Interviewer: The target is a peptidase S24/S26A/S26B/S26C domain-containing protein from Epsilonproteobacteria: MDFEKIIEKIKDIISNEIGDRKVLNKDVANALNLTPENLSILKKRNKIPFKEIAFFCAKRKISINWLLFDQTIDSIADETEKFSQIRYFKDINASAGGGAINFDENYEILYIDKKIIDKNLDAINVIGDSMEPTLKDGNIIFIDRNDKNIINGGIFVISTNAGVFVKRLNLKSNGEIEIISDNSIYPKERVKPEEINVIGKVVGKLEI

The starting design is an antibody Fv: VH: QITLKESGPTLVKPTQTLTLTCTVSGFSVTVYNIHWIRQPPGKALEWLGVIRANGKTSYNAAFMSRLTITKDNSKNQVVLTMNNMDPVDTATYYCARSEIMASYFDYWGQGTLVTVSS VL: DIQMTQSPSSLSASVGDRVTITCKASQDIDILLAWYQQKPGKAPKLLIYDAKIRDTGVPDRFSGSGYGTDFTFTISSLQPEDIATYFCQQYLSKPLTFGQGTKLEIK

How does it sit, numbering each chain sequentially?

Designer: Every structure and outcome here is computed, not measured. Heavy-chain Val31, Ile100 and Met101 supply nonpolar packing, as do light-chain Leu32 and Leu92. Heavy-chain Tyr32 hydrogen-bonds to target Asn197. Salt bridges join heavy-chain Arg52 and light-chain Lys94 to target Glu105, and heavy-chain Glu99 to target Lys148.

Interviewer: Heavy-chain Val31 rests against target Ser159, Thr160, Ile196 and Asn197. With Val31Gly, is binding tightened or loosened?

Designer: Loosened, by the look of the prediction. The variant's pose is uncertain, but glycine presumably leaves empty the space that valine fills.

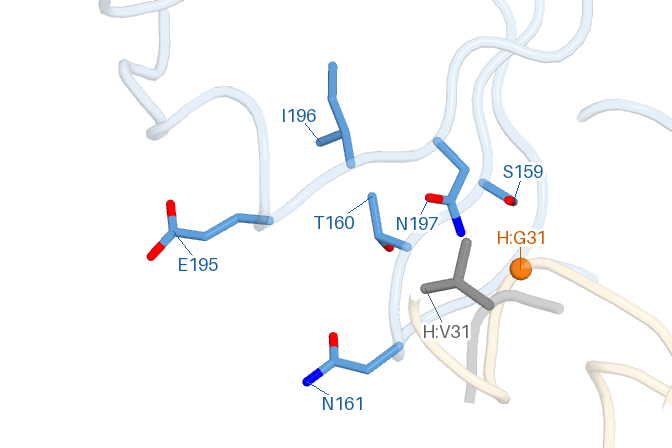
Heavy-chain Val31Gly near target Ser159, Thr160, Ile196 and Asn197, with the old side chain gray, the new residue orange and the target blue. Throughout, dashed lines are the polar contacts of just the one model drawn; the text goes by what most predictions agree on, which may be fewer bonds.

Interviewer: Heavy-chain Met101, in CDR-H3, touches target Phe89, Asp122 and Ile124. Gain, loss or no change from Met101Asp?

Designer: A large predicted loss. No reliable pose emerges, though a negative charge probably suits neither the hydrophobic neighbors nor target Asp122.

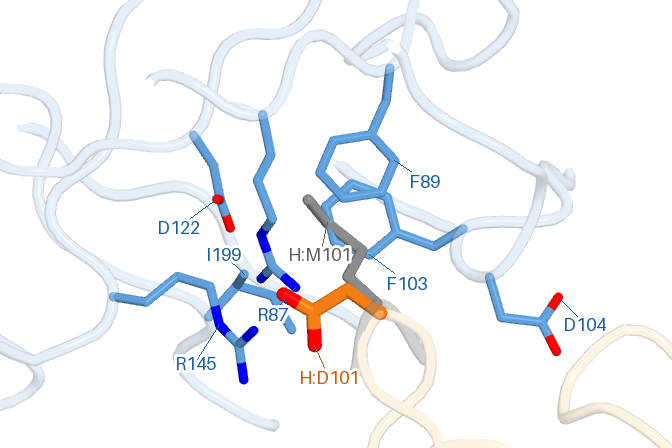
Heavy-chain Met101Asp with target Arg87, Phe89 and Asp122.

Interviewer: Heavy-chain Ile100 leans on target Ile199. Does Ile100Tyr weaken binding?

Designer: Yes, it is predicted to. The new contacts are unclear; a long aromatic side chain may fit poorly where compact isoleucine sits.

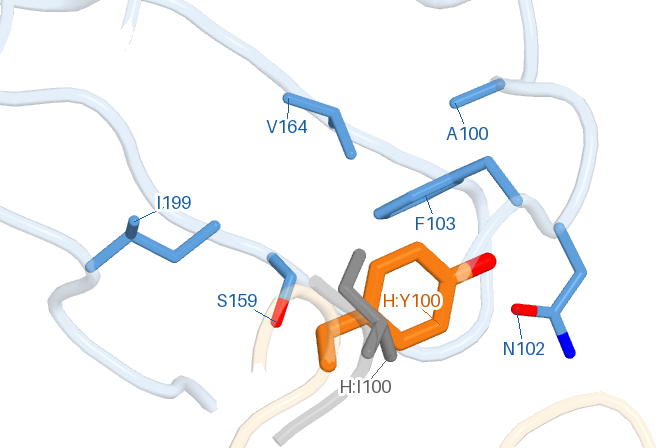
Heavy-chain Ile100Tyr with target Ser159, Val164 and Ile199.

Interviewer: Light-chain Asp50 has no consistent target partner in this design. What happens to binding with Asp50Ser?

Designer: Predicted binding deteriorates sharply, and the variant cannot be placed with confidence. The starting contacts don't explain this.

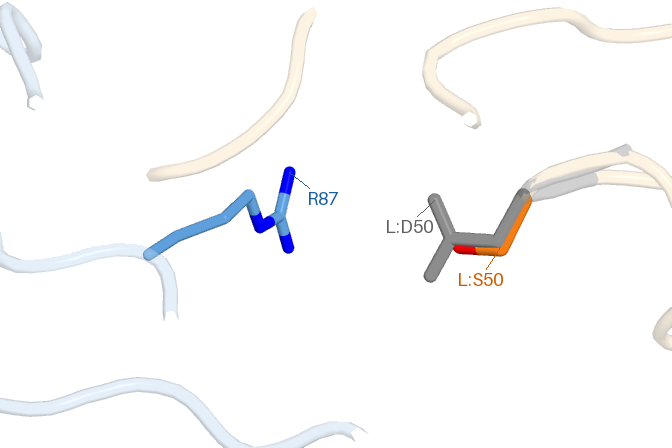
Light-chain Asp50Ser, laid onto the earlier design's pose, near target Arg87.

Interviewer: Back to heavy-chain Met101, beside target Phe89, Asp122 and Ile124. Does Met101Arg retain less affinity than the running best?

Designer: Yes, far less, as computed. There is no dependable pose, but burying a charge probably costs more than pairing with target Asp122 could repay.

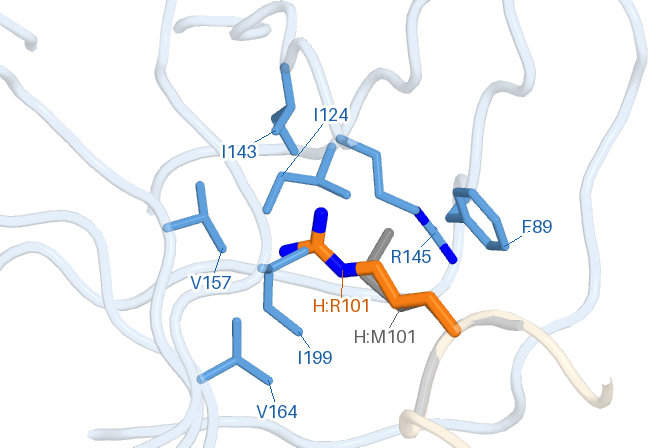
Heavy-chain Met101Arg, laid onto the earlier design's pose, near target Phe89, Ile124 and Ile199.

Interviewer: With Asp50Tyr, at that light-chain position lacking a steady contact, is binding tightened or loosened?

Designer: Loosened, as modelled, with the pose unresolved. Serine and tyrosine both remove a negative charge, so that charge may matter. The starting design remains the running best.

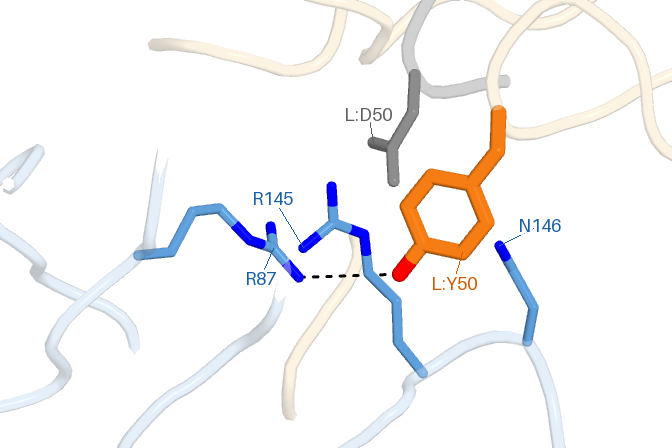
Light-chain Asp50Tyr with target Arg87, Arg145 and Asn146.

Interviewer: Light-chain Leu92 lies against target Tyr107. Gain, loss or no change from Leu92Lys?

Designer: A predicted gain, and it is carried forward. A backbone hydrogen bond now links Lys92 to target Tyr107. That bond may help, and lysine probably tolerates surrounding water better than leucine.

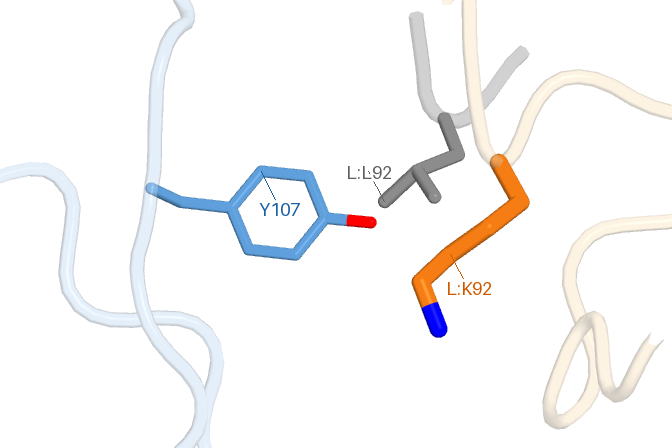
Light-chain Leu92Lys beside target Tyr107.

Interviewer: Heavy-chain Ala102 only grazes target Arg145. Does Ala102Ser weaken binding?

Designer: No, it strengthens predicted binding and joins the running best. Serine hydrogen-bonds to target Arg87, so the likely benefit is a polar contact for very little added bulk.

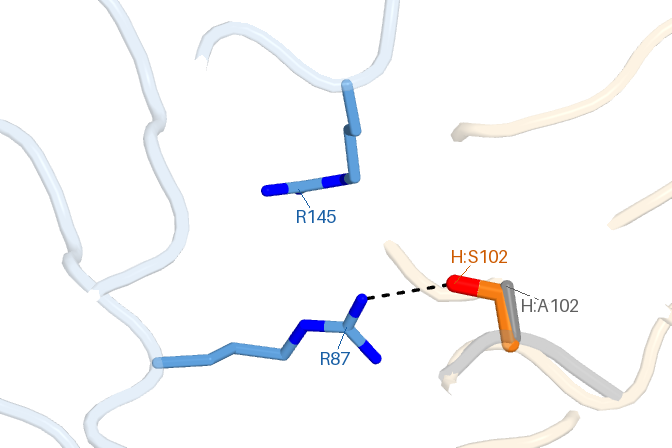
Heavy-chain Ala102Ser with target Arg87 and Arg145.

Interviewer: Heavy-chain Thr30 sits against target Asn161. What happens to binding when the antibody carries Thr30Ile?

Designer: It is expected to deteriorate greatly. Isoleucine keeps that packing and adds a backbone-to-backbone hydrogen bond there, while light-chain Tyr49 gains a bond to target Asn146. But heavy-chain Met101 and Ser102 lose their hydrogen bonds to target Arg87, and light-chain Asp30 leaves target Gln85. Those distant losses seem to outweigh the gains.

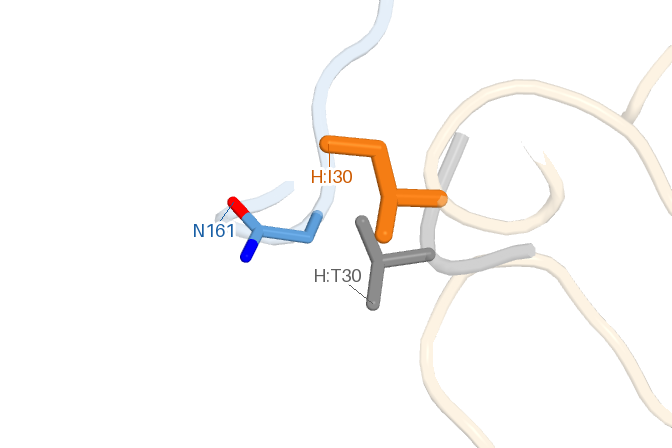
Heavy-chain Thr30Ile beside target Asn161.

Interviewer: Heavy-chain Met101 now touches target Phe89, Asp122 and Ile199, with a backbone hydrogen bond to Arg87. Does Met101Phe retain less affinity than the running best?

Designer: Yes, far less predicted affinity. Phenylalanine keeps the backbone bond and meets target Phe89, Ile92, Ile124 and Ile199. However, heavy-chain Arg52 and Ile100 lose their packing against target Glu105 and Ile199 respectively, and light-chain Lys92 loses its bond to target Tyr107. The rigid ring may shift the antibody where flexible methionine adapts.

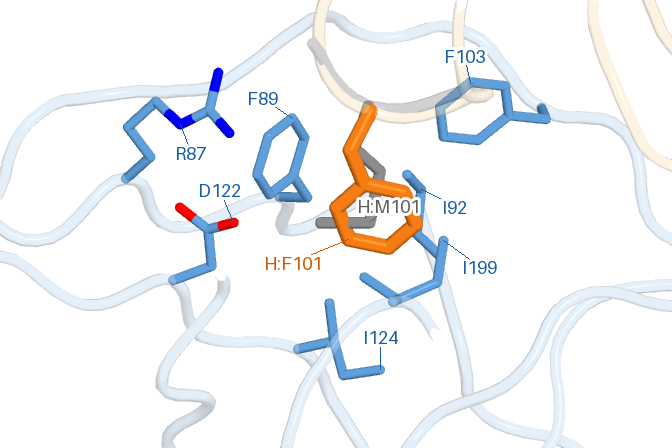
Heavy-chain Met101Phe among target Phe89, Ile92, Ile124 and Ile199.

Interviewer: Light-chain Asp30 rests on target Gln85. With Asp30Ser, is binding tightened or loosened?

Designer: Tightened, the prediction suggests, so this substitution stays. Serine hydrogen-bonds to target Gln85, and a small neutral hydroxyl may suit that amide better than a carboxylate, which is costly to strip of water.

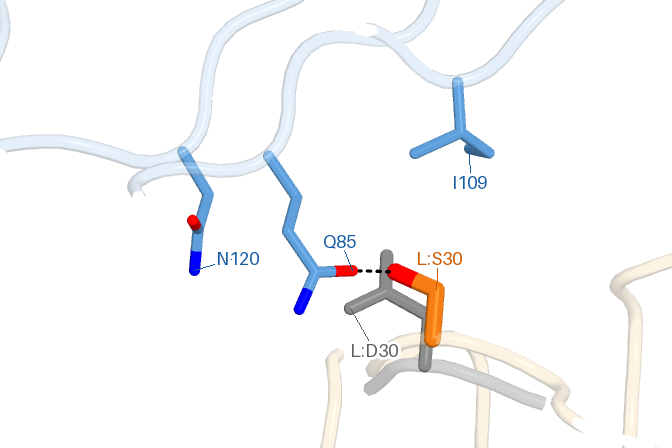
Light-chain Asp30Ser with target Gln85, Ile109 and Asn120.

Interviewer: Heavy-chain Ser102 hydrogen-bonds to target Arg87. Gain, loss or no change from Ser102Tyr?

Designer: A large computed loss. Tyrosine contacts target Arg87, Phe89, Arg145 and Ile199 and hydrogen-bonds to Asp122, while heavy-chain Glu99 and Tyr104 and light-chain Tyr49 engage target Arg145. Yet heavy-chain Met101 loses its backbone bond to target Arg87 and its packing against Asp122, and light-chain Ile31 parts from target Asn120. The ring probably crowds the neighboring methionine out of position.

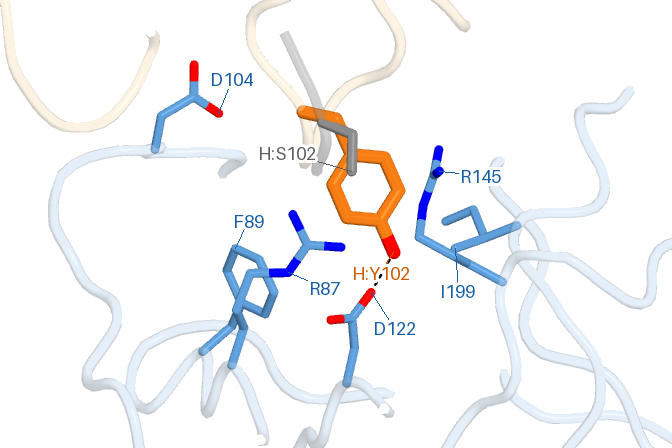
Heavy-chain Ser102Tyr among target Arg87, Phe89, Asp122 and Arg145.

Interviewer: Light-chain Ile53 touches target Asn146. Does Ile53Val weaken binding?

Designer: No, modelled binding looks unaffected, and the running best keeps isoleucine. Valine makes the same contact, suggesting the extra carbon contributes little.

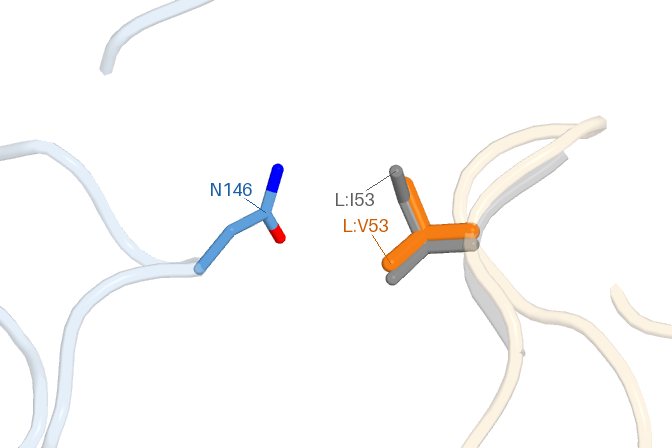
Light-chain Ile53Val beside target Asn146.

Interviewer: In this round, heavy-chain Met101 lies against target Phe89, Ile92 and Asp122, with its backbone bond to Arg87. What happens to binding with Met101Arg in this background?

Designer: Predicted binding again deteriorates sharply, without a trustworthy pose. The substitutions elsewhere apparently make this largely hydrophobic patch no more welcoming to a charge.

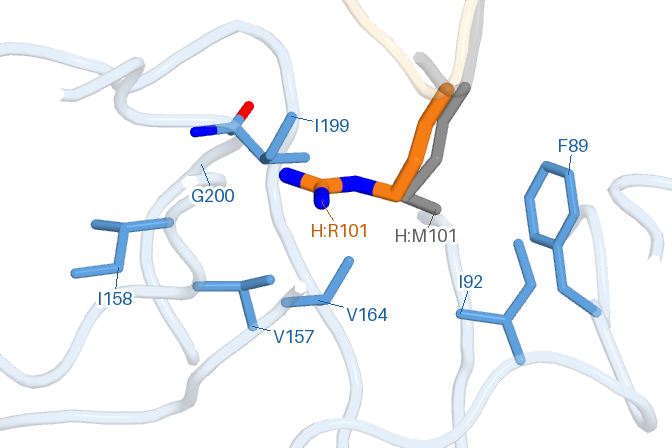
Heavy-chain Met101Arg, laid onto the earlier design's pose, near target Phe89, Ile92 and Ile199.

Interviewer: Light-chain Tyr91 just brushes target Tyr107. Does Tyr91Asp retain less affinity than the running best?

Designer: No, it is predicted to retain about the same, and tyrosine stays. Aspartate's contact is equally marginal, which may be why. Heavy-chain Asn54 picks up packing against target Phe103, and light-chain Tyr49 a hydrogen bond to target Asn146, without evident benefit.

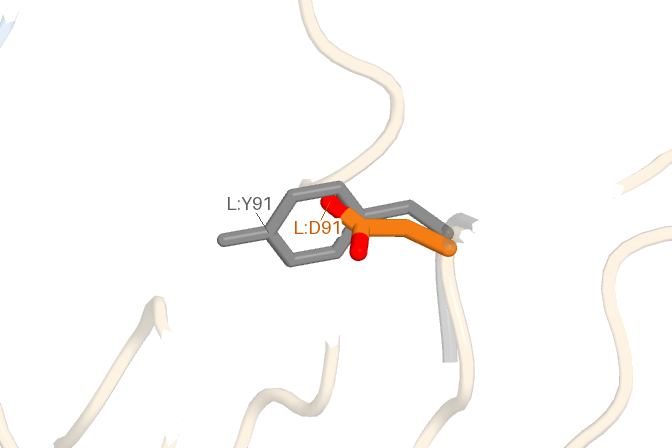
Light-chain Tyr91Asp, with no target residue close enough to draw.

Interviewer: Heavy-chain Gly26 scarcely reaches target Glu194. With Gly26Ala, is binding tightened or loosened?

Designer: Seemingly neither, as computed, so glycine stays. Alanine hardly reaches it either, and is probably too peripheral to matter. A new hydrogen bond from heavy-chain Lys56 to target Asn102 brings no apparent advantage.

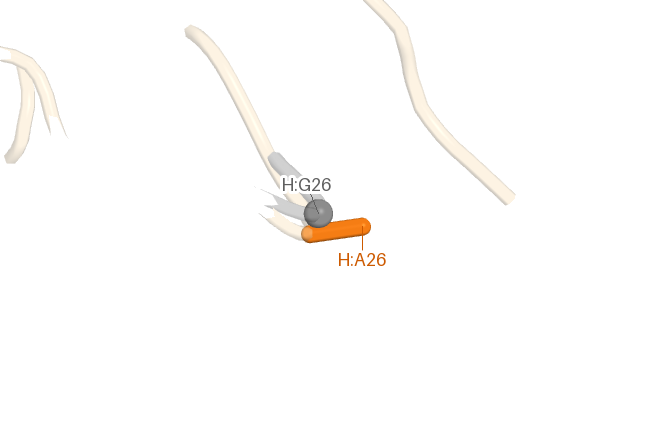
Heavy-chain Gly26Ala, with no target residue near enough to show.

Interviewer: Which design ranks best overall?

Designer: The one carrying heavy-chain Ala102Ser and light-chain Asp30Ser + Leu92Lys: VH: QITLKESGPTLVKPTQTLTLTCTVSGFSVTVYNIHWIRQPPGKALEWLGVIRANGKTSYNAAFMSRLTITKDNSKNQVVLTMNNMDPVDTATYYCARSEIMSSYFDYWGQGTLVTVSS VL: DIQMTQSPSSLSASVGDRVTITCKASQDISILLAWYQQKPGKAPKLLIYDAKIRDTGVPDRFSGSGYGTDFTFTISSLQPEDIATYFCQQYKSKPLTFGQGTKLEIK

It is predicted to bind far better than the start, with a confidently modelled interface.

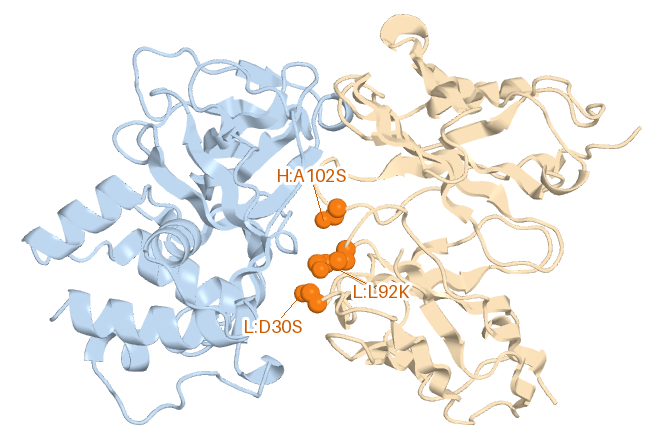
The whole final complex, with the target pale blue, the antibody pale orange and side chains that differ from the start as orange spheres.

Interviewer: What does this target want from a binder?

Designer: The predictions favor flexible, nonpolar methionine at heavy-chain 101 against target Phe89 and Ile92, with compact hydrophobic side chains at heavy-chain 31 and 100. They favor small hydroxyls at heavy-chain 102 and light-chain 30, facing target Arg87 and Gln85 respectively, along with threonine at heavy-chain 30 and lysine at light-chain 92.

Complementary charges complete the modelled interface: heavy-chain Arg52 and light-chain Lys94 meet target Glu105, and heavy-chain Glu99 meets target Lys148, though no round tests these. Light-chain Asp50 pairs with target Arg145 in the best design, which may explain why replacing it fares poorly.

The predictions argue against charge or a rigid ring at heavy-chain 101, tyrosine at heavy-chain 100 or 102, and glycine at heavy-chain 31. They also disfavor extra local contacts that come at the expense of established ones, especially the hydrogen bonds to target Arg87.